Q: What surface of the target does this minibinder cover? The target is a JAB domain-containing protein from Thermaceae.

Target sequence: MALVFQRAGEGRFKVRTHALERMLAYRQDSRRKLEGGGLLLGRFILDSPDVVLDAVSTPMPGDLRERHRFVRSQAHQRVVDAAWWASGGTRVYLGEWHTHPEPVSSPSDEDVGSWRRHLADPRIYGEALFFIVVGTRVLRAWEGVRSDGSTVKIGEVRL

Starting binder: MNKLYLVEKLAKMLGIDEDYFKSLSDEEKEKLYEKIVKRYKKDYEELKKEGYSEEEIFEIFKEMFSVFAPEDDSEEVIKKFFEEVKKS

Predicted complex (target, then binder):
């Protein structure tokens, strides 16, 4: 595992190296880089409170990408559906990630609004979602609780 | 490039359990390959209806197979598979 965060309640949120490397490839470490993002894919571990982030989707054709804005196309949902199908239903949507051009970033009101909508979506598996923001110097992670729509920062790491 | 080679590489890229895959006979592996082709044909046709070019659809297919682990030669395998999906 590349990163391990303590969950707000019990267990750990574990980020695999490949997933981390794919997100870091879009870090806005020059003024010409555009905001990137995608969806988080992984597993709620059987008989454990641990969650594993196996993979992430990354920018694809049809996405809107600007210096301070990223809007995913529906192709990201196709990546999630394919992973679910191939795993026999064990790999699921875990949340989303995106980059910010600032060194250390708080989520915007738009970010928080998007996270709240995802937490309220009845199609989503599990009782929690996770959100990752990749700043130019610091990566931050949040856990969202679906029962009340709240979010809690679970950690950060210097890049 | 034959079906058994392709399905082995595709299964790994899709994150299908290695022990499960190894337990399959050659006939079962060929059936798995046909299931994979059929499943992704559906995505191909829907993306075409949405107005994506074949080049854009290929980029989306590359994303679908890249999310779990990097593979050497993965693009060549994905390209062979993509051509099979198009003509299926």
């Amino acid at each position: 595992m590349a990163l391990v965060f303590q969950r707000a309640g019990e267990g750990r949120f574990k980020v695999r190296t490949h997933a981390l490397e794919r997100m870091l490839a879009y870090r806005q470490d020059s003024r010409r880089k555009l905001e990137g993002g995608g969806l988080l894919l992984g597993r709620f571990i059987l008989d454990s409170p641990d969650v594993v982030l196996d993979a992430v989707s990354t920018p694809m054709p049809g996405d809107l990408r600007e210096r301070h804005r990223f809007v995913r196309s529906q192709a990201h949902q196709r990546v999630v559906d394919a992973a679910w199908w191939a795993s026999g239903g064990t790999r699921v949507y875990l949340g989303e990630w995106h980059t910010h051009p600032e060194p250390v970033s708080s989520p915007s009101d738009e970010d928080v609004g998007s996270w709240r909508r995802h937490l309220a979506d009845p199609r989503i598996y599990g009782e929690a979602l996770f959100f990752i923001v990749v700043g130019t110097r610091v990566l931050r992670a949040w856990e969202g609780v679906r029962s009340d729509g709240s979010t809690v920062k679970i950690g950060e790491v210097r890049l | 490039m034959n079906k058994l080679y392709l399905v082995e590489k595709l299964a790994k890229m899709l994150g299908i359990d290695e022990d499960y895959f190894k337990s399959l006979s050659d006939e079962e592996k060929e059936k798995l390959y046909e299931k994979i082709v059929k499943r992704y044909k559906k995505d191909y046709e829907e993306l075409k209806k949405e107005g994506y070019s074949e080049e854009e659809i290929f980029e989306i297919f590359k994303e679908m197979f890249s999310v779990f682990a990097p593979e050497d030669d993965s693009e060549e395998v994905i390209k062979k598979f993509f051509e099979e999906v198009k003509k299926s």

A: It covers a target helix bearing Arg78, Ala82 and Trp85, a strand and loop running from Asp54 to Pro61, and nearby His18 and Arg22. All structures and outcomes here come from computation, not experiment.

Q: What does A69S do in the binder's loop?

A: Predicted binding is about the same. Ala69 only grazes target His18, while Ser69 makes a backbone hydrogen bond to it, with no evident benefit. The starting design remains the reference, the best so far, on which each variant is built.

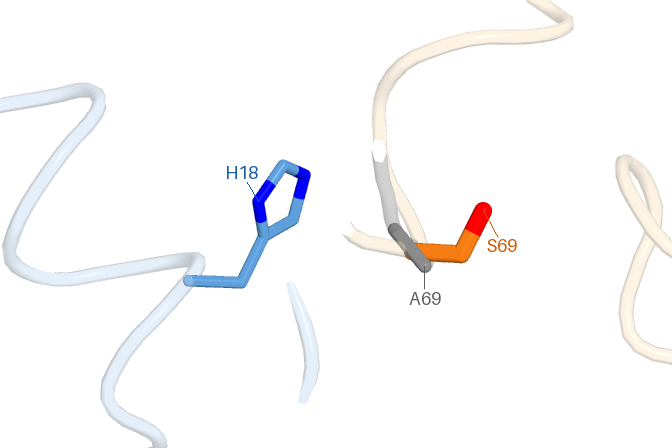
A69S beside target His18, with the old side chain gray, the new one orange and the target blue. Each close-up shows one of several predicted models, with close polar atoms joined by dashes; some don't hold up in repeat predictions, and the text doesn't count them.

Q: What about R39N, E59W, I60V and V67T together?

A: This variant is predicted to bind far worse. In the binder's loop, Thr67 loses valine's backbone hydrogen bond to target His18 and its close fit against Ala55. Asn39 and Val60 keep the old partners, and Trp59 adds target Met60. The loosened loop may be responsible, but no substitution is isolated.

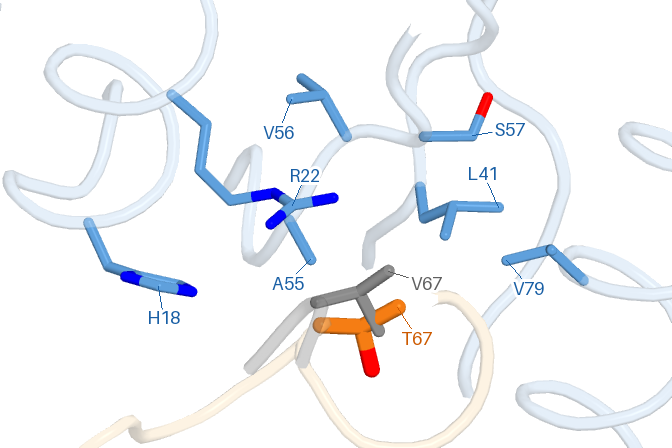
V67T among target residues including His18, Ala55 and Val79.

Q: And I60M, M64Y, V67N and A69L?

A: That set is expected to hurt. On binder helix 4, Met60 adds target Pro61 and Tyr64 adds target Ala82. Asn67 trades the bond to target His18 for hydrogen bonds to Arg22 and the Val56 backbone, while Leu69 has no lasting partner. Binder Glu46 and Phe68 lose packing against target Arg78 and Ala83, respectively, so the new contacts may come at the expense of the existing fit.

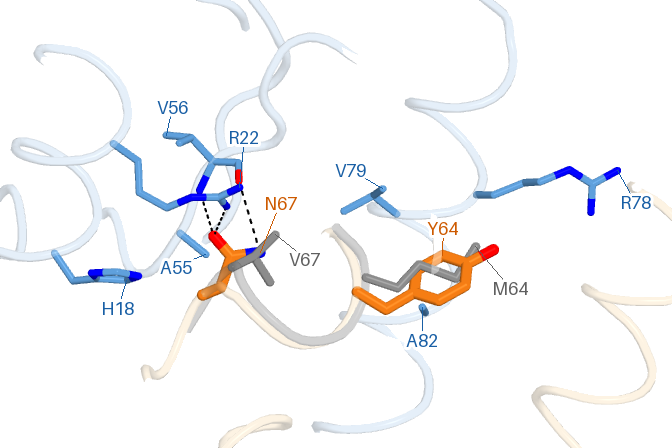
V67N and M64Y with target His18, Arg22, Val56, Arg78 and Ala82.

Q: How do R39E, L47I, E50K and A69S fare?

A: Predicted binding is greatly reduced. On binder helix 3, Glu50 forms a salt bridge with target Arg78, whereas Lys50 hydrogen-bonds to target Gln74. Glu39 still meets target Trp85, Ile47 still meets Arg78, and Ser69 only brushes His18. The charge reversals are plausible causes, putting a positive group near target Arg78 and a negative one near target Asp81.

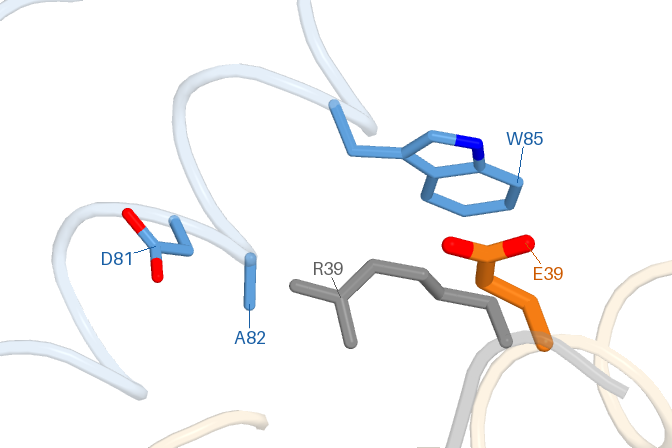
R39E with target Asp81, Ala82 and Trp85.

Q: What happens with R39Y, D43N, E46D and E56Q?

A: This is a better predicted binder and becomes the reference. Like arginine, Tyr39 lies against target Trp85, but it also contacts Ala82 and hydrogen-bonds to the backbone of Asp81 and Ala82. Asn43 replaces a salt bridge to target Arg78 with a hydrogen bond, Asp46 keeps its salt bridge there, and Gln56 stays against target Pro61. Binder Tyr40 eases away from Ala82. The fuller fit of Tyr39 may contribute, though the gain belongs to the four together.

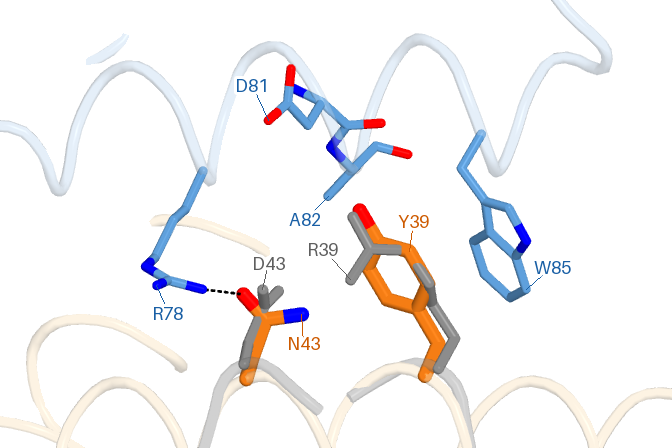
R39Y and D43N with target Arg78, Asp81, Ala82 and Trp85.

Q: What does A69Y do?

A: It leaves predicted binding essentially unchanged and is not kept. Tyrosine reaches target Arg16, touching it and forming a hydrogen bond that alanine lacks. A bond at the rim may gain little over one with water.

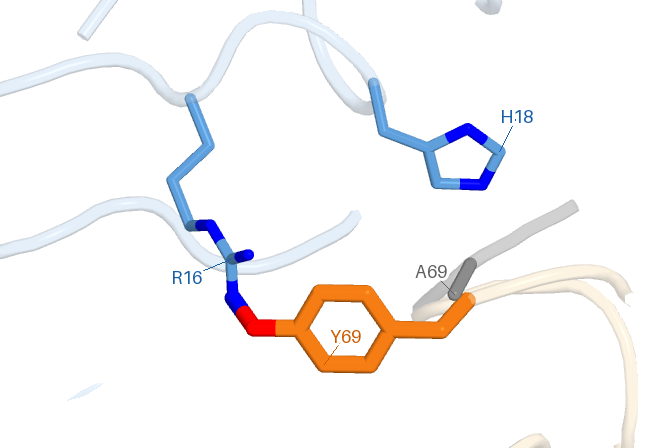
A69Y with target Arg16 and His18.

Q: And E63S, on binder helix 4?

A: The variant is predicted to bind worse. Glu63 forms a salt bridge with target Arg22 and hydrogen-bonds to both the side chain and backbone of Thr58. Of its contacts, serine keeps only target Met60. Binder Ser66 picks up a hydrogen bond to Arg22, but that apparently cannot replace glutamate's reach and charge.

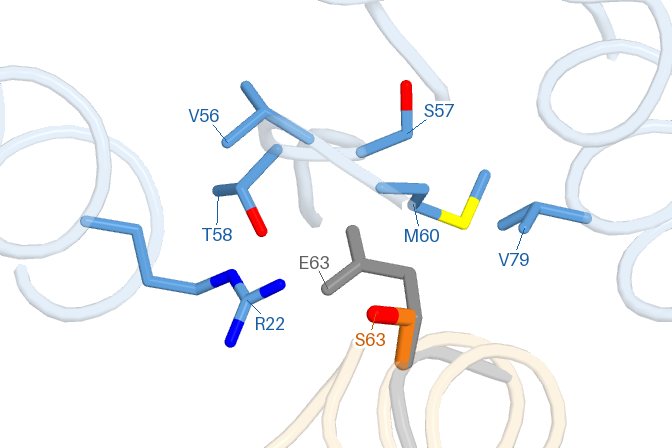
E63S with target Arg22, Ser57, Thr58 and Met60.

Q: What about S88A?

A: It is expected neither to help nor to hurt, so serine stays. This is the binder's C-terminus, where neither residue holds a contact with the target.

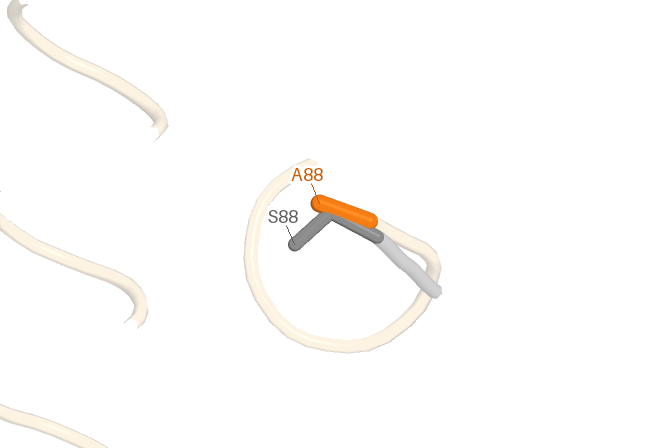
S88A, with no target residue near enough to draw.

Q: How does Y40F fare?

A: Predicted binding is improved, and Phe40 joins the reference. On binder helix 3, Tyr40 only skims target Ala82, and phenylalanine, lacking the hydroxyl, has no persistent target contact. The contacts do not explain the gain.

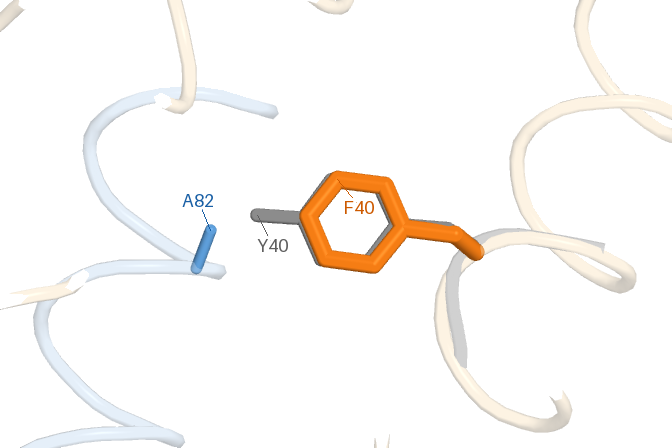
Y40F near target Ala82.

Q: What comes of K35R, Y39H, E59I and I60A?

A: They make a much poorer predicted binder. Arg35 settles against target Trp85 and Ile59 stays on Pro61, but His39 keeps only Trp85 among tyrosine's partners. Binder Ile60 fits against target Met60, Pro61 and Ala75, whereas alanine hardly reaches Met60. Binder Asn43 and Asp46 also lose their bonds to target Arg78. Both lost hydrophobic bulk and lost polar bonds could contribute.

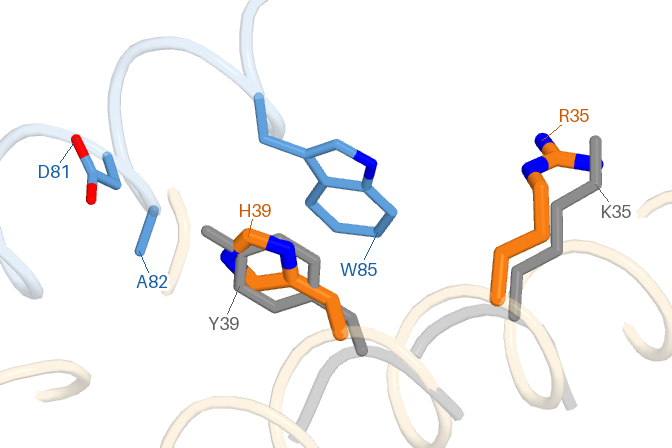
Y39H and K35R with target Asp81, Ala82 and Trp85.

Q: And A69N?

A: Predicted binding holds about level, so alanine stays. Asparagine, like alanine, makes only glancing contact with target His18, which suggests that this loop position asks little of its side chain.

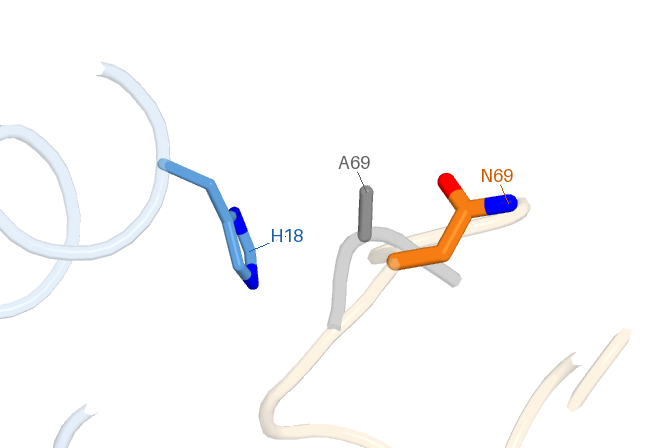
A69N beside target His18.

Q: What do I36K, N43F, Y52F and E63K do?

A: Together they are expected to hurt badly. Lys63 finds hydrogen bonds to target Tyr26, Thr58 and the Pro59 backbone, but loses the Arg22 salt bridge. Phe43 exchanges a hydrogen bond to target Arg78 for packing along that helix. Lys36 keeps target Trp85, and Phe52 adds Gly62 to Pro61. Binder Gly15 and Ile16 also let go of target Arg91 and Ala86. Given E63S, losing Glu63 probably accounts for part of the drop.

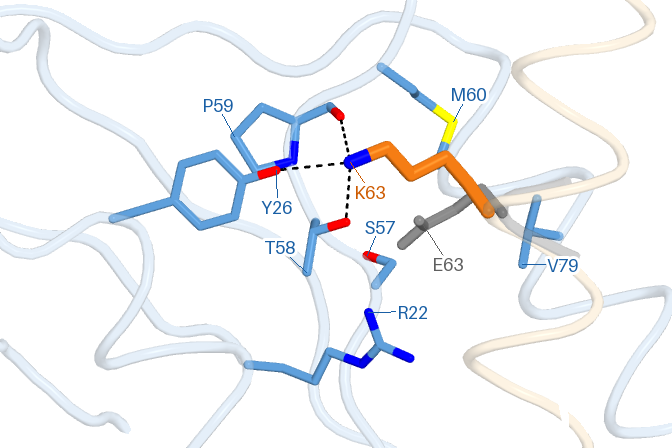
E63K with target Arg22, Tyr26, Thr58 and Pro59.

Q: How about Q56E, I60M, M64Y and F68I?

A: Predicted binding is sharply reduced. The three helix 4 positions keep their partners. In the loop, Phe68 contacts target Leu41, Ala55, Ala83 and Arg91, while Ile68 meets only Ala86. Binder Gly15, Ile16 and Asn43 lose contacts too. I60M and M64Y now appear together in two poorer variants, so they may disturb the fit, though neither is tested alone.

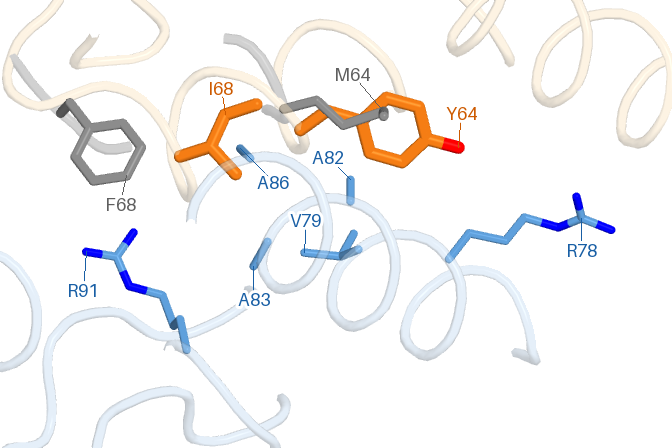
F68I and M64Y, with the old binder laid onto the new pose, near target Arg78, Val79, Ala83, Ala86 and Arg91.

Q: What does F68T do?

A: It is predicted to bind better and is carried into the reference. Thr68 gives up the ring's contacts and makes a backbone hydrogen bond to target His18. Binder Val67 moves from target Ala55 to Arg91, while binder Leu14 gains target Ala86 and Met64 gains Ala82. A small polar residue may let the loop and its neighbors settle more favorably. Losing the ring is therefore unlikely, by itself, to explain the previous variant.

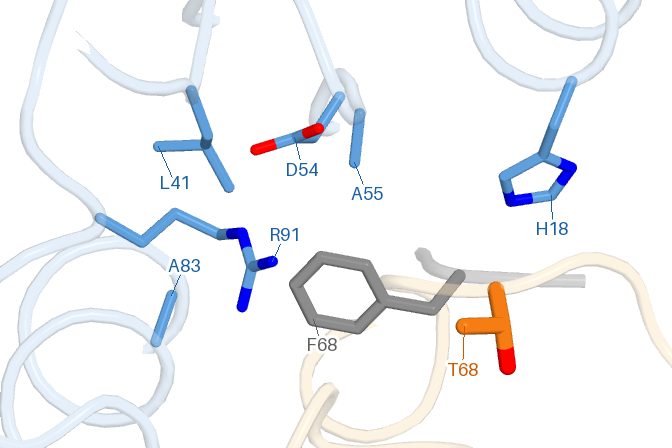
F68T with target His18, Leu41, Ala55, Ala83 and Arg91.

Q: And Y39M?

A: There is little change in predicted binding, and Tyr39 stays. Methionine still rests against target Trp85 but lacks the Ala82 contact and the hydrogen bonds to the target backbone. Those bonds thus seem dispensable in this setting, a caution against crediting them for the earlier gain.

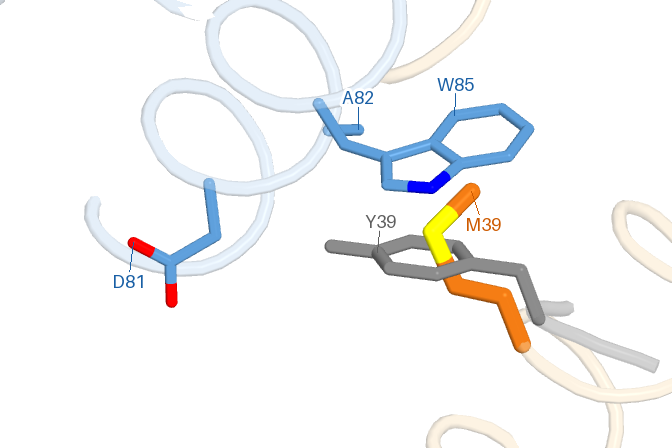
Y39M with target Asp81, Ala82 and Trp85.

Q: Which design is best overall?

A: The one carrying R39Y, Y40F, D43N, E46D, E56Q and F68T. It is predicted to bind far better than the start, with a confidently modelled interface.

Final binder: MNKLYLVEKLAKMLGIDEDYFKSLSDEEKEKLYEKIVKYFKKNYEDLKKEGYSEEQIFEIFKEMFSVTAPEDDSEEVIKKFFEEVKKS

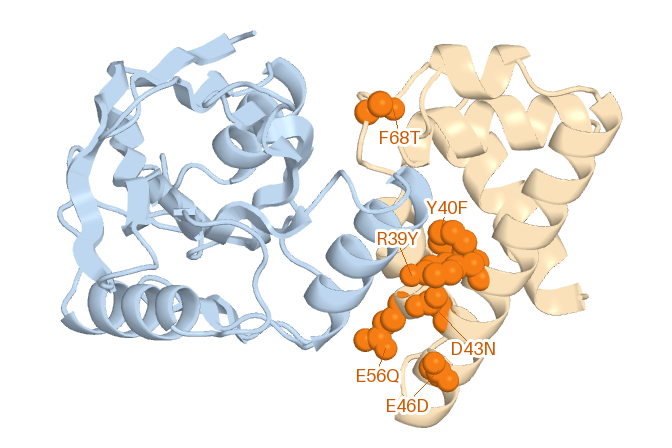
The whole final complex, with the target pale blue, the binder pale orange and the substituted side chains as orange spheres.

Q: What does this target want from a binder?

A: The predictions favor acidic partners for two target arginines. Binder Glu63, facing Arg22 and Thr58, has the most direct support. Asp46 and Glu50, assisted by Asn43, surround target Arg78. Serine at 63 is disfavored, as are the combinations placing lysine at 50 or 63.

They also favor nonpolar contact from binder Ile36 and tyrosine or methionine at 39 against target Trp85, Ile60 against target Met60, Pro61 and Ala75, and Met64 against target Arg78, Val79 and Ala82. Every variant replacing Ile60 or Met64 is a poorer predicted binder, although each carries other substitutions too.

Phenylalanine is preferred to tyrosine at binder position 40, for no reason visible at the interface. In the binder's loop, whose backbone bonds to target His18, the predictions favor threonine over phenylalanine at 68 and offer little reward for extra hydrogen bonds at 69.